User: The target is a MerR family transcriptional regulator from Microbacteriaceae: MTTLTPSQAAESLGVSAETLRYWERADILSPVGRDAGGRRVYTDGDLESIDVIKCLRETAMPIRTVREFVELARLGVGTELARLQMLRAHRERVLEDLRRQQDALEHIEHKIAHYEQITGWPR

The starting binder is a nanobody: QVQLQESGGGTVQPGGSLKLSCSAAPEIAIRIQIAGWFRQAPGQEREFVAGIYRFYSGTYYADSVKGRFTISRDNAMNAVYLQMNSVKAEDTAVYYCAARKSSSSRLRESNVDYWGQGTQVTVSS

Modelled complex:
Amino acid sequence: MTTLTPSQAAESLGVSAETLRYWERADILSPVGRDAGGRRVYTDGDLESIDVIKCLRETAMPIRTVREFVELARLGVGTELARLQMLRAHRERVLEDLRRQQDALEHIEHKIAHYEQITGWPR
Amino acid sequence: QVQLQESGGGTVQPGGSLKLSCSAAPEIAIRIQIAGWFRQAPGQEREFVAGIYRFYSGTYYADSVKGRFTISRDNAMNAVYLQMNSVKAEDTAVYYCAARKSSSSRLRESNVDYWGQGTQVTVSS
Repeated sequence: MTTLTPSQAAESLGVSAETLRYWERADILSPVGRDAGGRRVYTDGDLESIDVIKCLRETAMPIRTVREFVELARLGVGTELARLQMLRAHRERVLEDLRRQQDALEHIEHKIAHYEQITGWPR
Repeated sequence: QVQLQESGGGTVQPGGSLKLSCSAAPEIAIRIQIAGWFRQAPGQEREFVAGIYRFYSGTYYADSVKGRFTISRDNAMNAVYLQMNSVKAEDTAVYYCAARKSSSSRLRESNVDYWGQGTQVTVSS
């Protein structure tokens, strides 16, 4: 069984050790084990959990929603439908954000075309 | 600067088998969340072949190799393998190992963080 120090876990997953401690305090990440000297150690299972949290956060999922999702995952069998429904709801938010970004892009393209006309610079 | 190193390339007859390996130094391997293979035949664009996740149960393949190629890895992502079975002439290409530091989306040429140098596979009778 391979364990990592906080700095090694942070390097592996691209999150700060400070963030990992915060997630633990906020009950987003389950408490991790400690070595004989009382220092945190991270197992492969911990790293997988951290990766799930990180990936959900990268989708702009609110931290409160990530906490709820992870709590349901800890409860295990019987929570799959609830977790699916949370992901579906978040998918709709991501799609809404995508539509807003597309509208913003159209606006910017219109502005670019305007200034290309008055400056004479090529598209 | 060698970040990923391929090996196992060579000449193989049609219908034969070949196993490619990709190794990563420990300081690179610790960061890898997805690894996989791309290939480039002469005169063609580089195309995705296969990918594997570090943590999740998941492998995925280009349609052209499904059922013939199998990707695998060791637990630490220090090594990634491509087992090529039932090879065809169109499998002739330079094969590149590729890896990502994020698991948020599948491997695409545009989102690769680490590339290997490539290893030649030639299928000839």

Where do they meet?

Model: Mainly on the target's helices, around Glu11 and Ser12 and from Leu47 to Glu58. The nanobody, numbered sequentially along its chain, reaches them with all three CDR loops. Every structure and effect described here is computed, not measured.

User: Does lysine in place of the binder's Arg54 reduce affinity?

Model: Yes, predicted affinity drops sharply. Arg54, in CDR2, hydrogen-bonds to the target's Ser12, and with lysine the model finds no dependable binding arrangement. The charge is unchanged, so arginine's reach or its broad hydrogen-bonding tip probably matters.

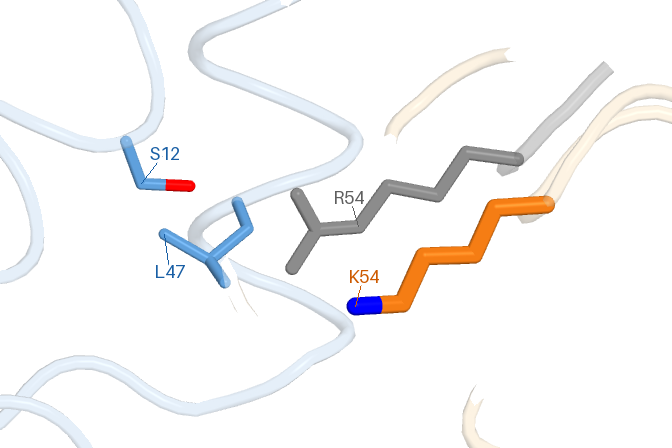
Lysine in place of Arg54 near the target's Ser12 and Leu47, with the old side chain gray, the new one orange and target residues blue. In every panel, a dashed line is a polar contact in that particular model; the text goes by what most predictions agree on, which may be fewer bonds.

User: Should leucines in place of Arg31 and Arg54 go into affinity maturation?

Model: No, they are predicted to undermine binding badly. Arg31, in CDR1, forms a salt bridge with the target's Glu11. Leucine can make neither that nor Arg54's hydrogen bond, and the docking becomes uncertain. Losing Arg54 could be enough to explain it.

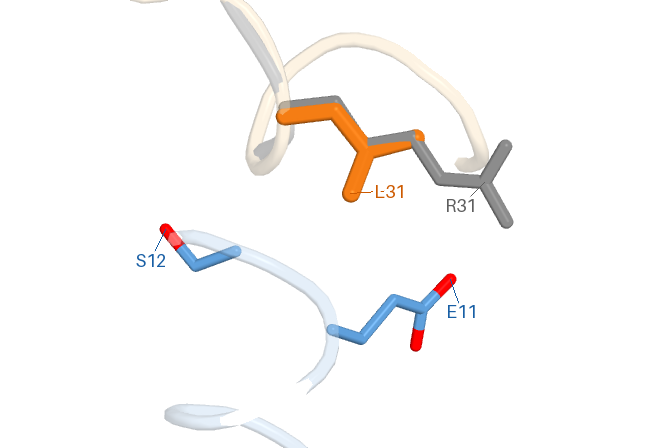
Leucine in place of Arg31, overlaid on the earlier design's pose, with the target's Glu11 and Ser12.

User: I'm thinking about histidine in place of Phe55. Worth it?

Model: Probably not; binding is predicted to fall steeply. This CDR2 phenylalanine rests against the target's Leu47 and Glu48, whereas the variant cannot be placed reliably. A smaller, more polar ring may cover the leucine poorly.

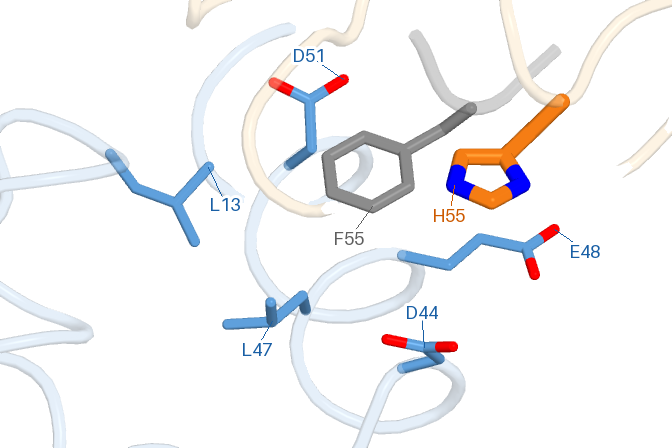
Histidine in place of Phe55, with the target's Leu13, Asp44, Leu47, Glu48 and Asp51.

User: Could methionine in place of Arg31, with glutamate in place of Lys101, boost binding?

Model: No, predicted binding is much weaker. Methionine cannot keep the salt bridge to Glu11, and Lys101, in CDR3, only grazes the target's Lys54. No credible complex emerges. Removing two positive charges and adding a negative one may suit this acidic surface poorly, though the two changes cannot be separated.

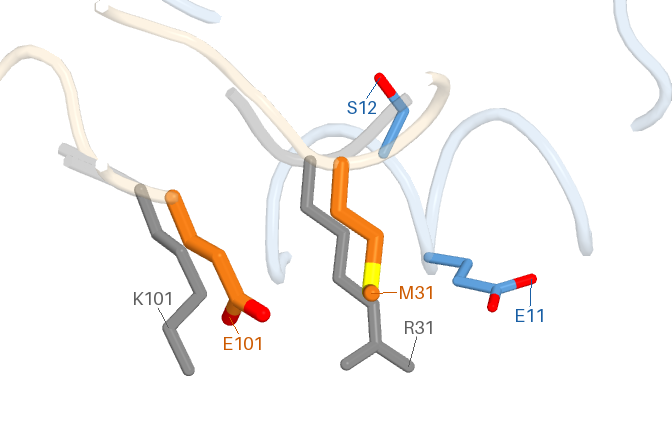
Methionine in place of Arg31 and glutamate in place of Lys101, with the target's Glu11 and Ser12.

User: True or false: lysine in place of Ser104 makes a weaker binder.

Model: True, far weaker in the prediction. Ser104, in CDR3, brushes the target's Cys55 and Glu58. Lysine might seem a natural partner for that glutamate, but the variant has no trustworthy placement, and the contacts don't reveal why.

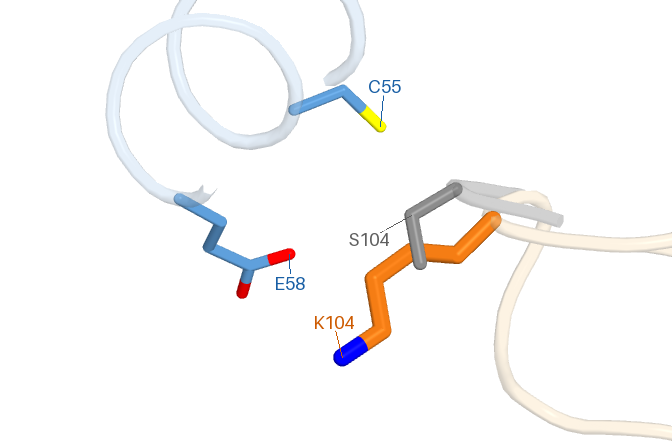
Lysine in place of Ser104, with the target's Cys55 and Glu58.

User: Does arginine in place of Phe55 reduce affinity?

Model: Yes, the model predicts a large loss. The ring's contact with Leu47 and Glu48 gives way to an unresolved interface. Despite the acidic residues nearby, this spot seems to prefer a nonpolar ring to a positive charge.

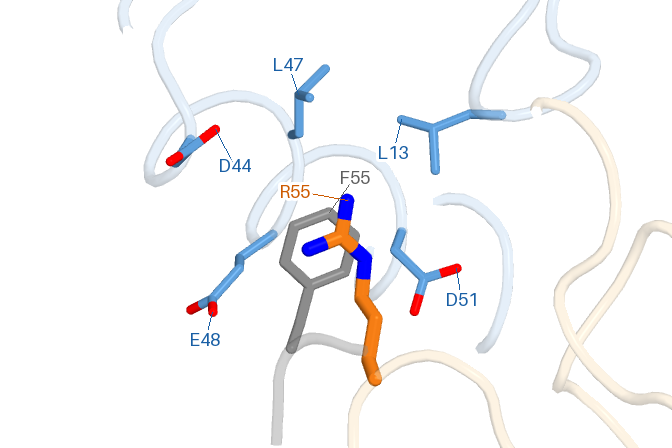
Arginine in place of Phe55, with the target's Leu13, Asp44, Leu47, Glu48 and Asp51.

User: Should glycine in place of Gln33 and tryptophan in place of Phe55 go into maturation?

Model: No, expected binding is much worse. Gln33, in CDR1, hydrogen-bonds to the backbone of the target's Ser12. Glycine removes that side chain and may loosen the loop, while tryptophan may crowd the space by Leu47. Either could explain why the model cannot settle on a complex.

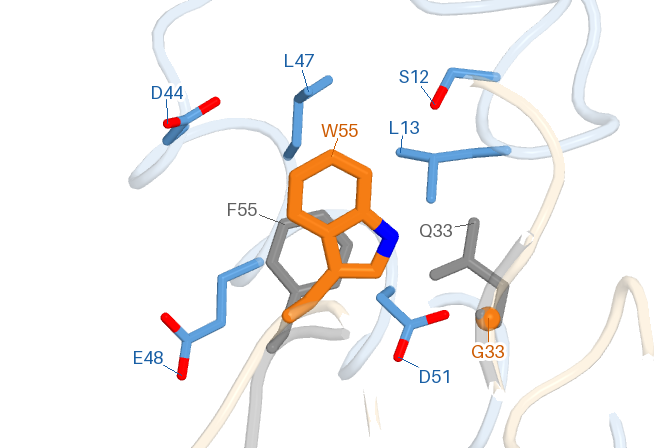
Tryptophan in place of Phe55 and glycine in place of Gln33, overlaid on the earlier pose, with the target's Ser12, Leu13, Leu47 and Asp51.

User: What about arginine in place of Ser104? Worth it?

Model: Probably not; a large drop in binding is predicted. Serine's light contact with Cys55 and Glu58 again yields to uncertain docking. Together with the lysine result, this suggests that a long, positively charged side chain is unwelcome here.

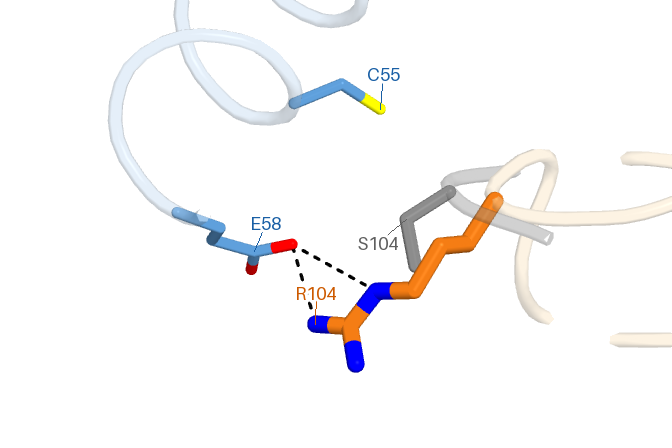
Arginine in place of Ser104, with the target's Cys55 and Glu58.

User: Could lysine in place of Arg31, with arginine in place of Lys101, boost binding?

Model: Yes, predicted binding improves, and this replaces the starting sequence as the best design so far. Lys31 still lies against Glu11 but without the salt bridge, so that bridge appears dispensable. Arg101 grazes the target's Glu11 as well as its Lys54. Both positions stay positive, which plausibly suits the surface, but these small differences don't explain the gain or show which change supplies it.

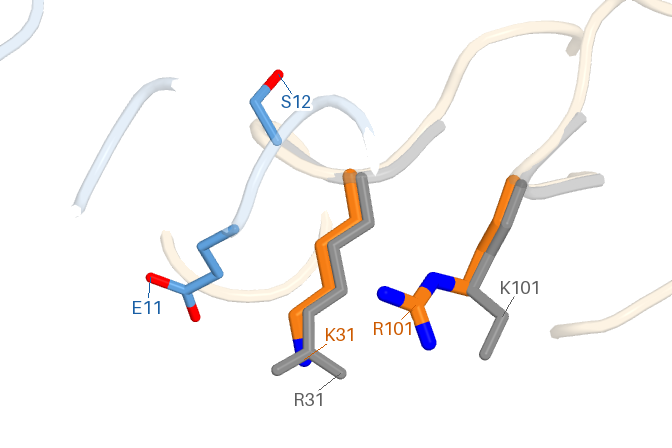
Lysine in place of Arg31 and arginine in place of Lys101, with the target's Glu11 and Ser12.

User: True or false: adding tryptophan in place of Phe55 and glutamine in place of Ser104 weakens that design.

Model: True, it is predicted to bind far more weakly. Phe55's contact with Leu47 and Glu48 and Ser104's with Cys55 and Glu58 have no reliable counterparts in the variant. Both variants containing tryptophan fare poorly, which hints at excess bulk, although each carries a second change.

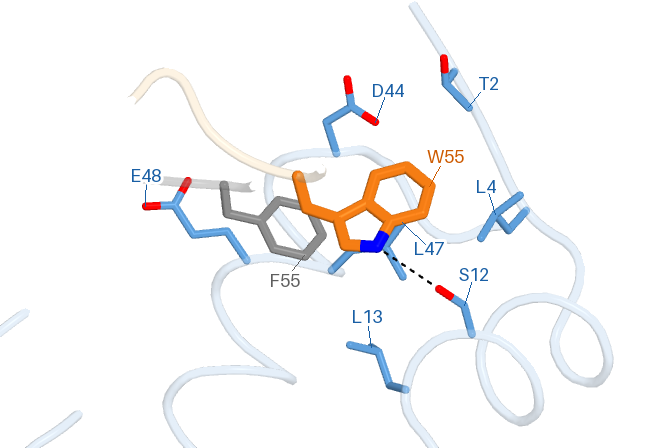
Tryptophan in place of Phe55, with target residues including Leu13, Asp44, Leu47 and Glu48.

User: Do glycine in place of Ser102 and asparagine in place of Ser103 reduce affinity?

Model: Yes, predicted affinity falls, though less drastically. In CDR3, Ser102 skims the target's Glu58 and Ser103 hydrogen-bonds to its Asp51. The variant's position is uncertain. Asparagine may not reproduce the short hydroxyl's bond, or glycine may make the loop too flexible.

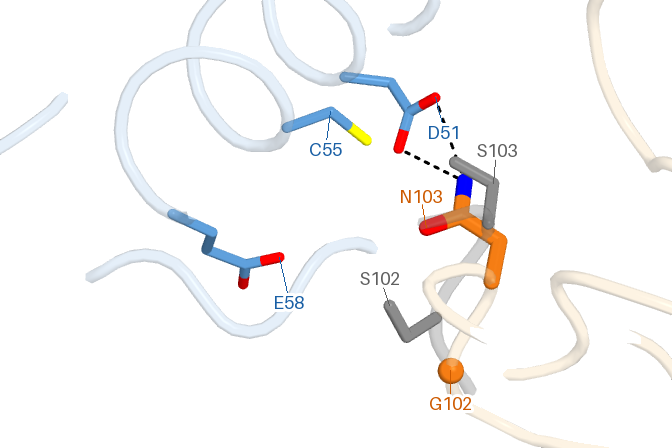
Asparagine in place of Ser103 and glycine in place of Ser102, with the target's Asp51, Cys55 and Glu58.

User: Should proline in place of Gln33 and tyrosine in place of Ser104 go into maturation?

Model: Yes, the pair is predicted to strengthen binding and joins Lys31 and Arg101 in the best design so far. Proline trades the hydrogen bond to Ser12 for close contact with the target's Leu13 and Asp51. Where serine only brushed the surface, tyrosine lies across Cys55, Glu58 and Thr59 and hydrogen-bonds to Glu58's backbone. Both rings plausibly help by covering more surface, but neither is tested alone.

The nanobody also shifts. Its Lys31 leaves Glu11, forms a salt bridge with the target's Asp44 and leans on Leu47. Lys31 also takes over a backbone hydrogen bond to Ser12 from the binder's Ile30, which loses contact with the target's Leu4.

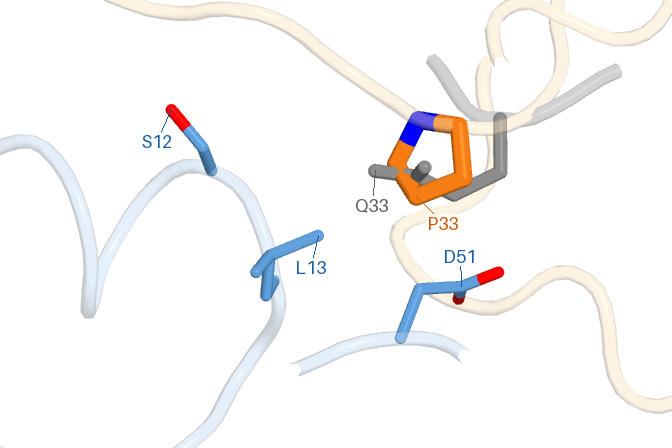
Proline in place of Gln33, with the target's Ser12, Leu13 and Asp51.

User: I'm considering threonine in place of Ile32. Worth it?

Model: Not in this design; binding is predicted to fall sharply. Ile32, in CDR1, has only a glancing contact with the target's Ser12, yet the variant cannot be docked convincingly. So faint a contact doesn't explain the loss.

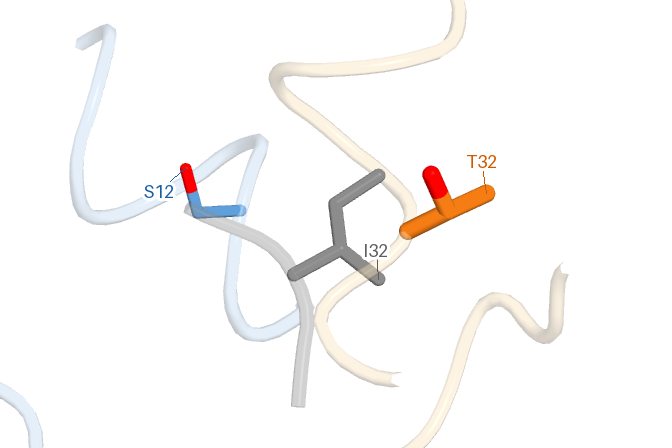
Threonine in place of Ile32, with the target's Ser12.

User: Could isoleucine in place of Ala29 boost binding?

Model: Yes, a gain is predicted, making this the best design so far. Alanine, in CDR1, only just reaches the target's Leu4 and Gln8, while isoleucine sits against Gln8. The larger nonpolar side chain may fill space at the edge of the interface.

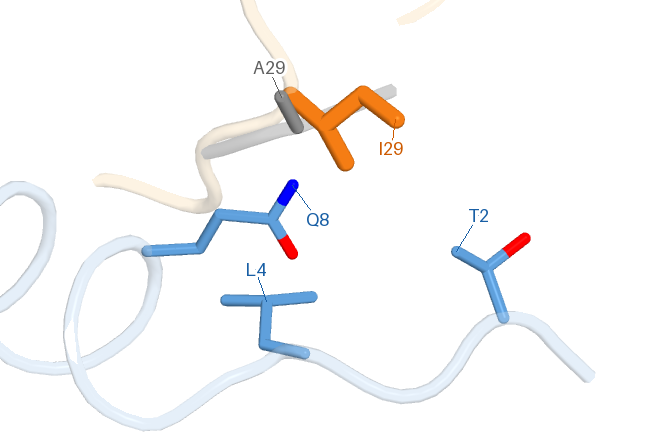
Isoleucine in place of Ala29, with the target's Thr2, Leu4 and Gln8.

User: True or false: with Ile29 present, threonine in place of Ile32 makes a weaker binder.

Model: False, predicted binding is stronger, and the change is kept. Thr32 fits against Ser12, which isoleucine only grazed, and the binder's Tyr114 gains contact with the target's Glu11. Meanwhile Ile29 leaves Gln8, and the binder's Ser102 comes away from the target's Lys54. Only position 29 distinguishes this from the earlier threonine variant, so the effect seems to depend on its neighbor, perhaps through the shape of CDR1.

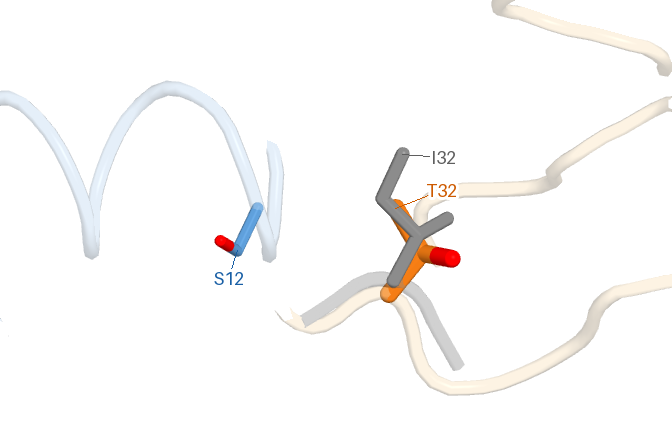
Threonine in place of Ile32 in the design carrying Ile29, with the target's Ser12.

User: Which design is best overall?

Model: That last variant, carrying Ile29, Lys31, Thr32, Pro33, Arg101 and Tyr104. It is predicted to bind far better than the starting nanobody, with moderate confidence in the modelled interface.

Its sequence is: QVQLQESGGGTVQPGGSLKLSCSAAPEIIIKTPIAGWFRQAPGQEREFVAGIYRFYSGTYYADSVKGRFTISRDNAMNAVYLQMNSVKAEDTAVYYCAARRSSYSRLRESNVDYWGQGTQVTVSS

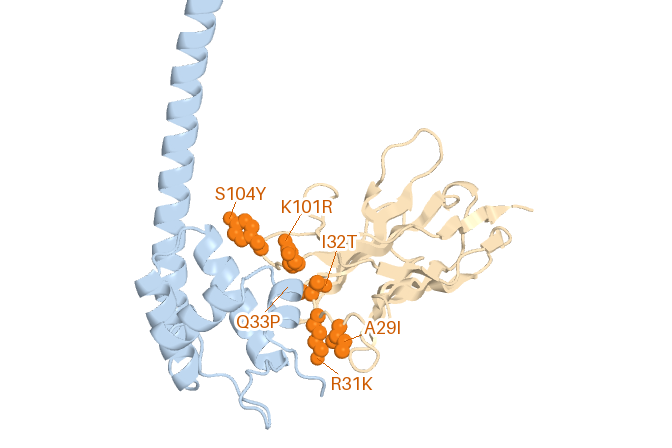
The final complex, with the target pale blue, the binder pale orange and side chains that differ from the start as orange spheres.

User: What does this target want from a binder?

Model: The predictions favor nonpolar and aromatic contacts framed by well-placed polar ones. The binder's Pro33 covers the target's Leu13 and Asp51, Phe55 covers Leu47, Glu48 and Asp51, and Tyr104 spans Cys55, Glu58 and Thr59. Lysine at binder position 31 pairs with Asp44, and a small serine at 103 hydrogen-bonds to Asp51. Arg101 rests along the target's Ser12 to Gly14, while the binder's Val2, Ile30 and Tyr114 gather around Glu11. Thr32 suits Ser12, but is favored only alongside Ile29.

The predictions also favor keeping the binder's Arg54, although it is not among the final design's main contacts. They disfavor histidine, arginine and possibly tryptophan at 55, lysine or arginine at 104, and the combinations that strip positive charge from 31 and either 54 or 101. An acidic target residue nearby is not reason enough to add a positive side chain.